Scientist: Which surface of the target, a MerR family transcriptional regulator from Pseudomonadota, does this nanobody cover?

Colleague: A largely helical, hydrophobic patch with charged residues along its edge. All structures and binding effects here are computed, not measured in a laboratory.

Scientist: The target is: MTQEHIALSLEETRLTVDELSVSCTVSREWIVQHVQAGVLLADPSPDPSGWGFSGRDLLRVRRLYALERDFDANPELAGLVADLFDELERLRGRLRRAGLPVD

The starting nanobody, numbered sequentially along its chain, is: QVQLQESGGGLVQAGGSLRLSCAASGSNISNWLAGWYRQAPGKQREFVAISLGSITISAGSVKGRFTISRDNAKNTVYLQMNSLEPEDTAVYYCNVFREDRGYWGQGTQVTVSA

The predicted pose of the binder on its target:
């Protein structure tokens, strides 16, 4: 199993708001607020019960919640920092595949 | 576990400068998210500046006056505070964060007199 194979599995996972809430131990209201703030993206639906999320969204929710809890970030700052972490990991992955040192 | 110790606070006249230090022990924090926050009496703690890799972001109220930086050899994060104003009076806190966990220092008092 490669990292690429794991990533594809995460993208193929479909979760409802309730499933995401249970999996990440955050309230349904928390999820709705973060979608409305634009820091989480859901498959569109007029009603939150129809929203869909991927396994990547599960990982992002866990990070946003931890940043808000332990770094005192408001949702907008948490979203920005989460995006920065994602970009850093992407760049580190490119360096590893090119055989260059990463720190 | 990581422990953080802030220092460098004190009393300074308006227009003056201070440099705060946040020394970490227990882990190397060179690649961690680091930040400075402050809390004035009776107010909520507010964001001042963060550093992640080469990226820094500052709150609008301190932009251009305060600069976050690091000395990775000393495992230390700094906040250079210039052109201080009485409104900057607060306890300043250091925070570092990795993965799903953050750590706070105990704070250092900065008092800016008119």
């Amino acid at each position: 199993m490669t990292q690429e194979h794991i990533a594809l599995s995460l993208e193929e996972t479909r979760l409802t708001v309730d499933e995401l809430s249970v999996s990440c131990t955050v309230s349904r209201e928390w999820i709705v607020q973060h979608v409305q703030a634009g820091v989480l993206l859901a498959d569109p639906s007029p009603d939150p019960s129809g929203w869909g999320f991927s396994g990547r969204d599960l990982l992002r929710v866990r990070r946003l919640y931890a940043l808000e809890r332990d770094f005192d970030a408001n949702p907008e700052l948490a979203g920005l920092v989460a995006d920065l972490f994602d970009e850093l990991e992407r760049l580190r992955g490119r360096l590893r595949r090119a055989g260059l040192p990463v720190d | 576990q990581v422990q953080l110790q802030e220092s460098g606070g004190g009393l300074v006249q308006a227009g003056g400068s201070l440099r705060l230090s946040c020394a970490a022990s227990g882990s190397n924090i060179s690649n961690w998210l680091a930040g400075w926050y402050r809390q004035a009496p009776g107010k909520q703690r507010e964001f001042v500046a963060i550093s992640l890799g080469s990226i820094t972001i500052s709150a609008g109220s301190v932009k251009g006056r305060f600069t976050i930086s690091r000395d990775n050899a000393k495992n230390t994060v700094y906040l250079q505070m210039n052109s201080l104003e009485p409104e900057d009076t607060a306890v300043y806190y250091c925070n570092v964060f990795r993965e799903d966990r953050g750590y706070w220092g105990q704070g250092t008092q900065v008092t800016v007199s008119a």

That is our initial reference. The binder's Ile57, in CDR2, rests against the target's Leu80. Does I57S give the target a stronger partner?

Colleague: No, a weaker one is predicted, with no reliable binding pose. Serine is small and polar, so it probably leaves the greasy Leu80 uncovered.

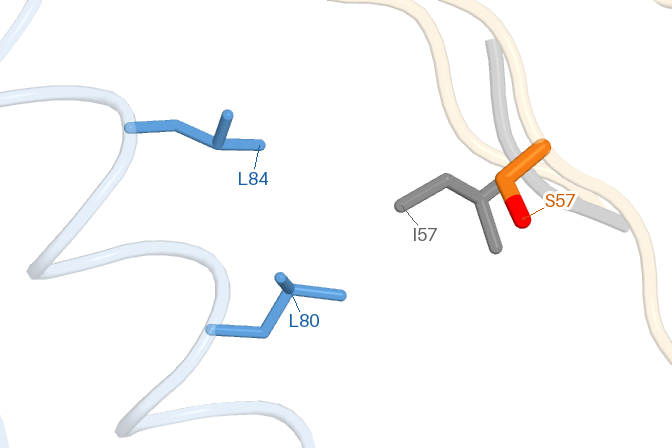
Mutation I57S near the target's Leu80 and Leu84, with the old side chain gray, the new one orange and target residues blue. In every panel, a dashed line is a polar contact in that particular model; only those that persist from model to model count as bonds in the text.

Scientist: The binder's Gly102, in CDR3, grazes the target's Asp70. Is G102M an upgrade?

Colleague: No, a predicted downgrade, and the placement becomes uncertain. There may be little room for a side chain, or the loop may need glycine's backbone freedom.

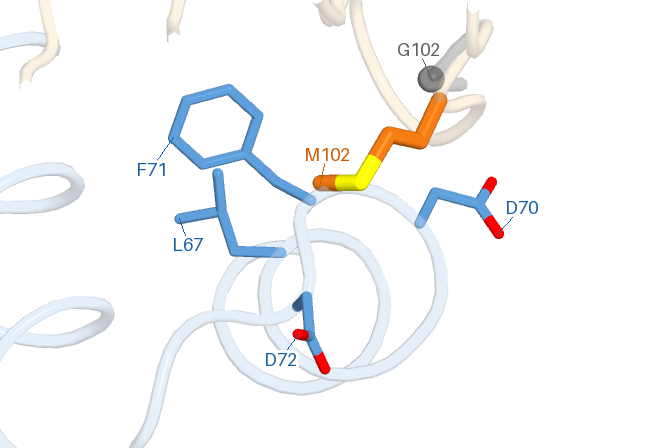
G102M laid onto the reference pose, near the target's Leu67, Asp70, Phe71 and Asp72.

Scientist: Also in CDR3, Glu99 has no lasting target contact and Arg101 brushes the target's Asp70. Can E99D with R101K be regarded as beneficial?

Colleague: Yes, the pair is predicted to be beneficial and becomes the reference. Asp99 still has no lasting contact and Lys101 still only brushes Asp70, so their contacts don't explain the gain, and neither can take the credit alone.

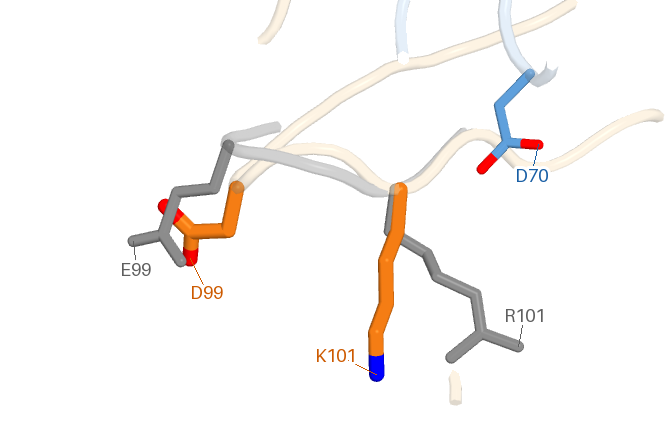
E99D and R101K, with the target's Asp70.

Scientist: The binder's Leu33, in CDR1, now lies against the target's Phe71, Val81 and Phe85. Does L33F compromise binding relative to the reference?

Colleague: Yes, severely, in the prediction, and no dependable pose emerges. Phenylalanine is hydrophobic too, but its rigid ring probably doesn't fit the space that leucine fills.

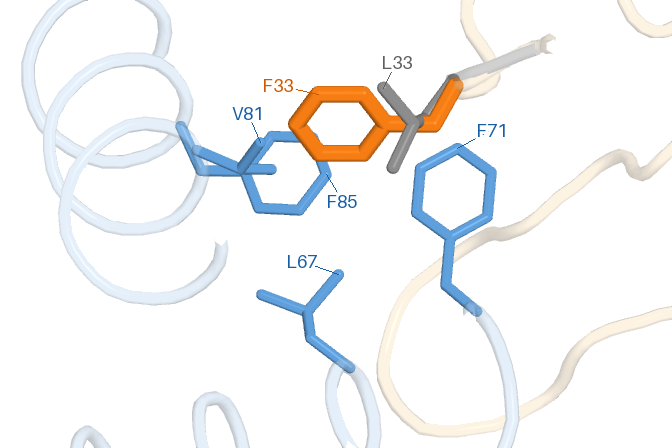
L33F laid onto the reference pose, near the target's Leu67, Phe71, Val81 and Phe85.

Scientist: Next door, the binder's Ala34 just reaches the target's Phe71. Is A34V bad news for binding?

Colleague: Neither good nor bad, as modelled, so the reference stays. Valine also just reaches Phe71, suggesting that its extra bulk adds little packing. The binder's Trp104 loses its hydrogen bond to the backbone of the target's Asp70.

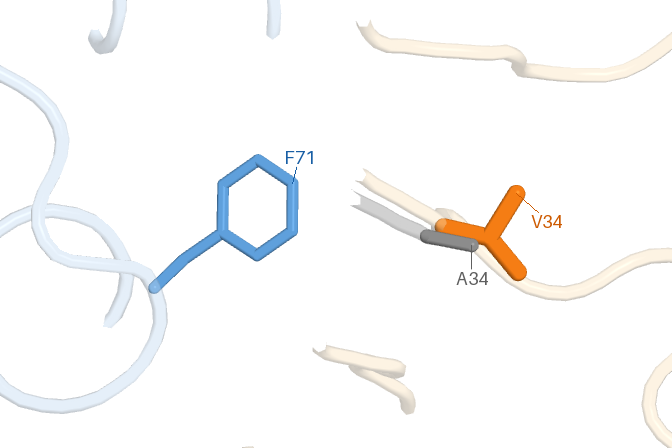
A34V beside the target's Phe71.

Scientist: The binder's Phe97, in CDR3, nestles among the target's Ala66, Leu67, Asp70, Phe71 and Phe85. Does F97L make a stronger partner?

Colleague: No, a much weaker one is expected, without a trustworthy pose. Leucine keeps the hydrophobic character but probably can't span this site as a broad, flat ring does.

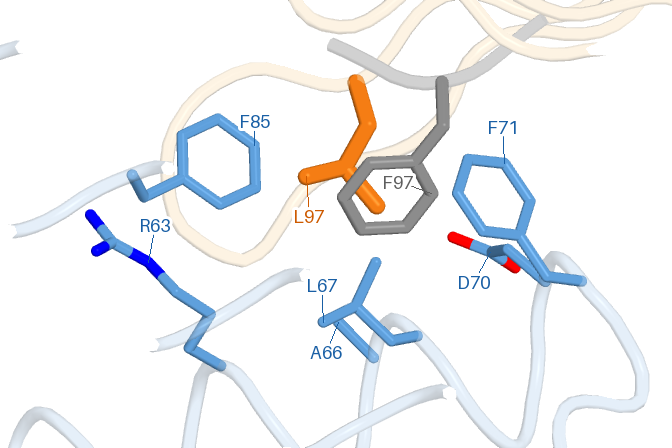
F97L among the target's Arg63, Ala66, Leu67, Asp70, Phe71 and Phe85.

Scientist: In the reference, the binder's Lys101 skims the target's Asp70, and Gly102 hydrogen-bonds to it through the binder's backbone. Is K101Y with G102K an upgrade?

Colleague: No, a large predicted downgrade, with the pose unresolved. Either mutation could be responsible, though losing glycine is a suspect, given G102M.

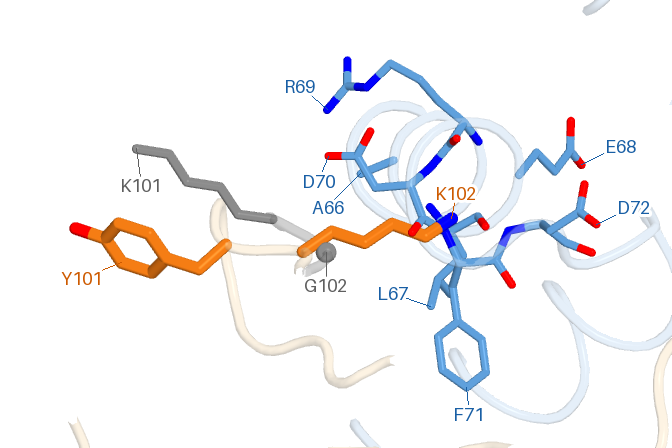
K101Y and G102K laid onto the reference pose, near the target's Ala66 through Asp72.

Scientist: Back to the binder's Phe97, which contacts the target's Leu67, Phe71 and their neighbors. Is F97N beneficial?

Colleague: No, it is computed to be highly detrimental, and the binder has no convincing placement. A short, polar amide would fill little of this mostly nonpolar site and be costly to bury.

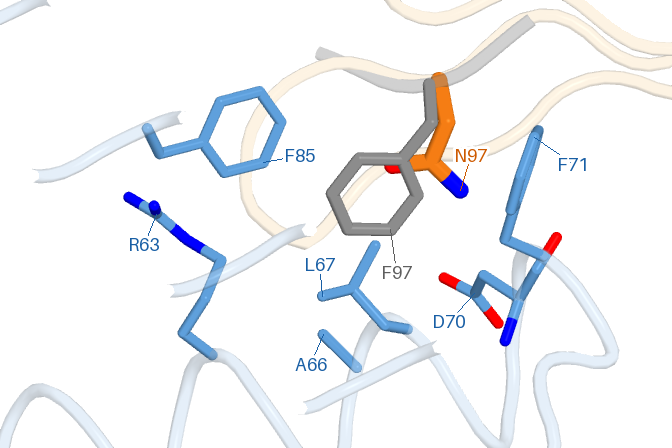
F97N laid onto the reference pose, near the target's Arg63, Ala66, Leu67, Asp70, Phe71 and Phe85.

Scientist: Does F97M, replacing that same ring with a flexible chain, compromise binding?

Colleague: Yes, predicted binding suffers, though less than with leucine or asparagine. The pose is again uncertain. Methionine's long, nonpolar side chain may recover part of the ring's packing.

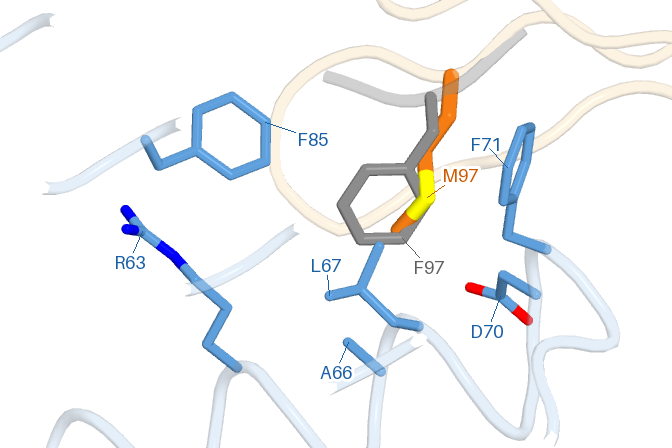
F97M among the target's Arg63, Ala66, Leu67, Asp70, Phe71 and Phe85.

Scientist: The binder's Asn95, in CDR3, touches the target's Phe71 and hydrogen-bonds to the backbone of Asp70. Is N95S bad news when paired with F97W in the neighboring hydrophobic site?

Colleague: Neither good nor bad in the prediction, so the reference stands. Trp97 keeps the old ring's contacts and adds the target's Arg63, while Ser95 keeps Phe71 but drops the hydrogen bond. The binder's Leu33 also loses the target's Phe85, and its Asp100 loses a backbone hydrogen bond to the target's Arg69. A larger aromatic seems tolerable here, at least alongside serine, with gains and losses perhaps cancelling.

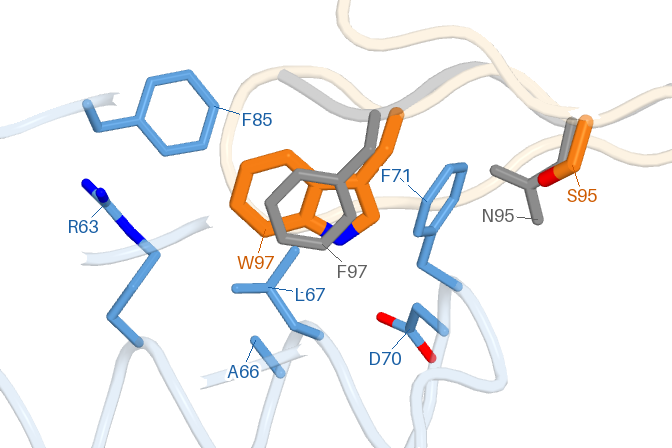
N95S and F97W, with the target's Arg63, Ala66, Leu67, Asp70, Phe71 and Phe85.

Scientist: Does F97W with G102K make a stronger partner? That replaces both the ring against the target's Phe71 and the glycine bonded to its Asp70.

Colleague: No, a far weaker one is predicted, with no settled pose. Since tryptophan is tolerated in the previous variant, Lys102 is the likelier cause, but Ser95 is absent too, so this isn't a clean test.

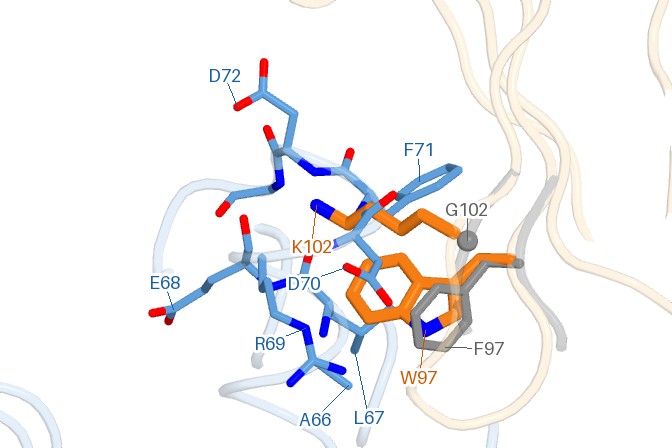
F97W and G102K laid onto the reference pose, near the target's Ala66 through Ala73.

Scientist: Is G102L alone an upgrade on that glycine, with its backbone bond to the target's Asp70?

Colleague: No, a steep downgrade in the model, which finds no reliable pose. With nothing else changed, this supports the idea that a side chain here crowds the target or distorts the loop.

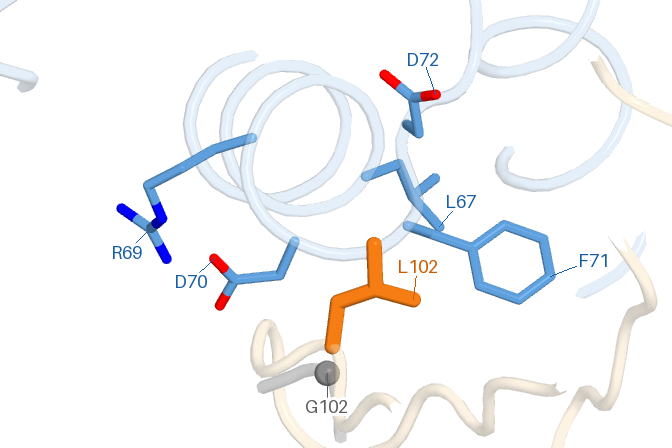
G102L laid onto the reference pose, near the target's Leu67 and Arg69 through Asp72.

Scientist: The binder's Asn95 and Phe97 both contact the target's Asp70 and Phe71. Can N95I with F97V be considered beneficial?

Colleague: No, the pair is predicted to be very detrimental, leaving the placement in doubt. Isoleucine can't make asparagine's side-chain hydrogen bond, and valine is much smaller than the ring. Both may matter.

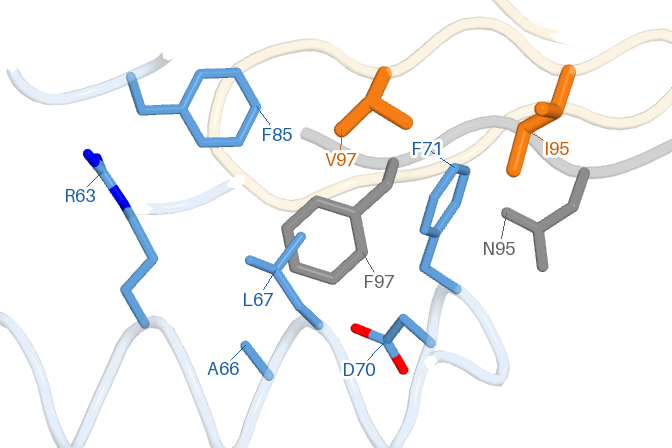
N95I and F97V, with the target's Arg63, Ala66, Leu67, Asp70, Phe71 and Phe85.

Scientist: Does L33I compromise the binding of the nanobody, whose Leu33 sits against the target's Phe71, Val81 and Phe85?

Colleague: Yes, heavily, as computed, and no credible pose results. Isoleucine matches leucine in size but branches closer to the backbone. Taken with L33F, this suggests that the site demands a particular shape.

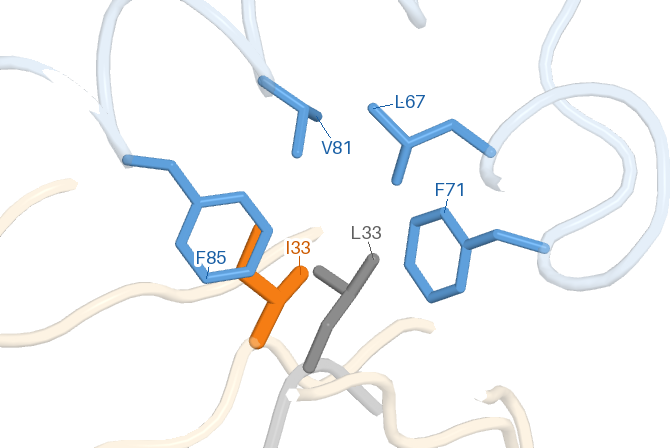
L33I near the target's Leu67, Phe71, Val81 and Phe85.

Scientist: Is G102P bad news, at the binder position whose backbone bonds to the target's Asp70?

Colleague: Yes, very bad news for predicted binding, with no clear pose. Proline restricts the backbone and has no amide hydrogen to donate, so it probably can't reproduce glycine's geometry either.

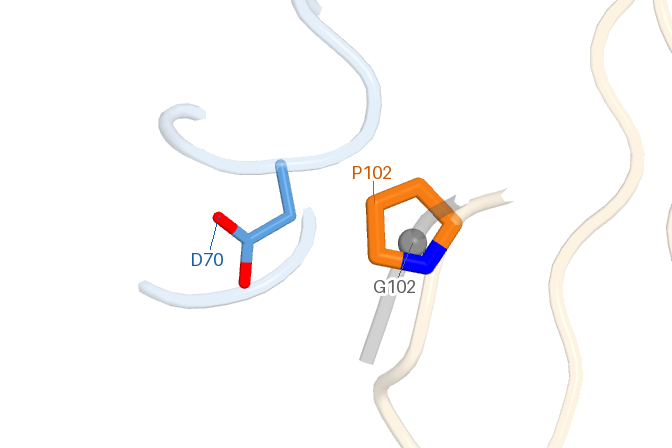
G102P beside the target's Asp70.

Scientist: The binder's Ala34 lightly touches the target's Phe71, while Phe97 packs against it. Does A34V with F97R give a stronger partner?

Colleague: No, a much weaker one is expected, and the pose is unreliable. A34V alone is about neutral, which points to arginine. Despite the target's nearby Asp70, its charge would probably sit among hydrophobic residues.

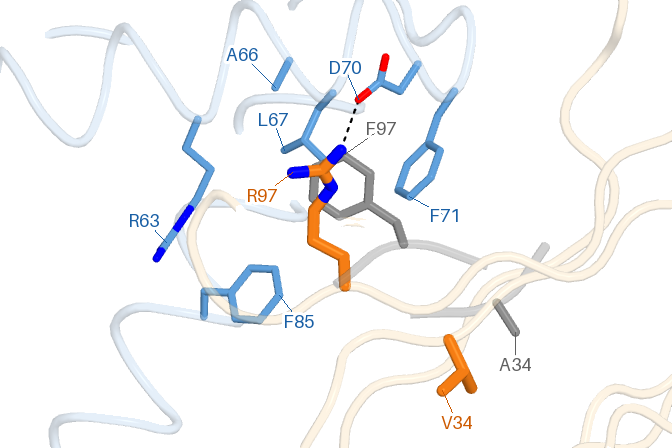
A34V and F97R, with the target's Arg63, Ala66, Leu67, Asp70, Phe71 and Phe85.

Scientist: The binder's Val96, in CDR3, makes no consistent contact with the target. Is V96T an upgrade?

Colleague: Yes, a large predicted upgrade, and it becomes the reference. Thr96 only grazes the target's Phe71. The binder's Asn95 switches its hydrogen bond from the backbone of Asp70 to that of Phe71, and its Asp100 loses the backbone bond to the target's Arg69. Threonine is shaped like valine but carries a hydroxyl, which may subtly reseat the loop, though the contacts don't account for so large a gain.

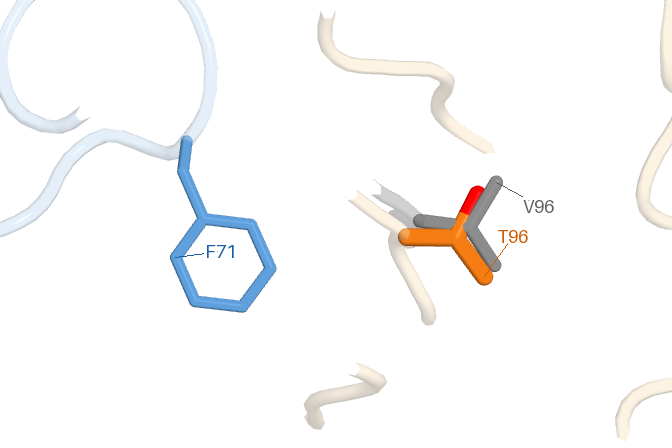
V96T beside the target's Phe71.

Scientist: In this reference, the binder's Asp100, in CDR3, forms a salt bridge with the target's Arg63 and touches Ala66. Is D100L beneficial?

Colleague: Yes, it is predicted to be beneficial and is carried forward. Leu100 gives up the salt bridge but packs against the target's Arg62, Arg63 and Ala66. Arginine's stem is nonpolar, and covering it may be worth more than an ion pair exposed to water.

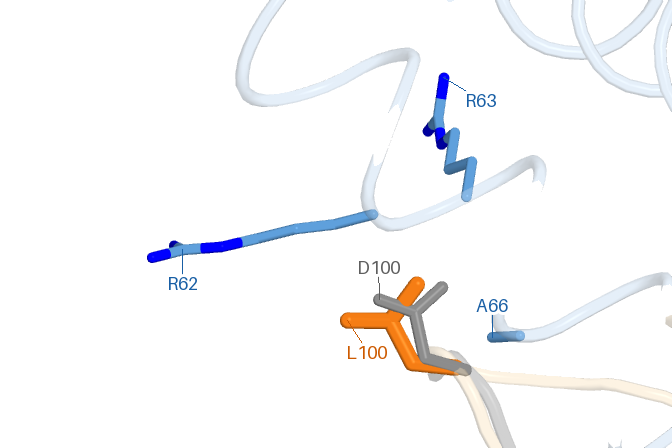
D100L with the target's Arg62, Arg63 and Ala66.

Scientist: Which design comes out best overall?

Colleague: The one with V96T, E99D, D100L and R101K, which has a confidently modelled interface and far better predicted binding than the start: QVQLQESGGGLVQAGGSLRLSCAASGSNISNWLAGWYRQAPGKQREFVAISLGSITISAGSVKGRFTISRDNAKNTVYLQMNSLEPEDTAVYYCNTFRDLKGYWGQGTQVTVSA

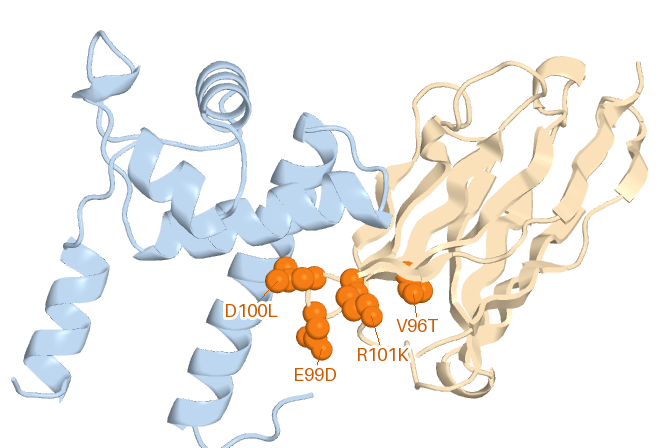
The final complex, with the target pale blue, the binder pale orange and side chains that differ from the start as orange spheres.

Scientist: So what does this target want from a binder?

Colleague: The predictions favor close, hydrophobic packing around the target's Phe71, supplied by the binder's Leu33, Tyr37, Ile50, Asn95, Phe97 and Trp104. Position 33 prefers leucine, and 97 an aromatic ring. The binder's Phe47, Leu52, Ile55 and Ile57 cover the target's nonpolar stretch from Leu77 to Leu88, although only Ile57 is tested.

Polar contacts complete the model. The binder's Tyr37, Asn95 and Trp104 hydrogen-bond to the target's backbone from Asp70 to Asp72, and the framework's Arg45 forms a salt bridge with Asp72. In CDR3, the predictions favor threonine at 96, leucine at 100, glycine at 102, and Asp99 with Lys101 as a pair. They argue against a small polar residue at 57, a differently shaped hydrophobe at 33, a nonaromatic residue at 97, and replacing Gly102.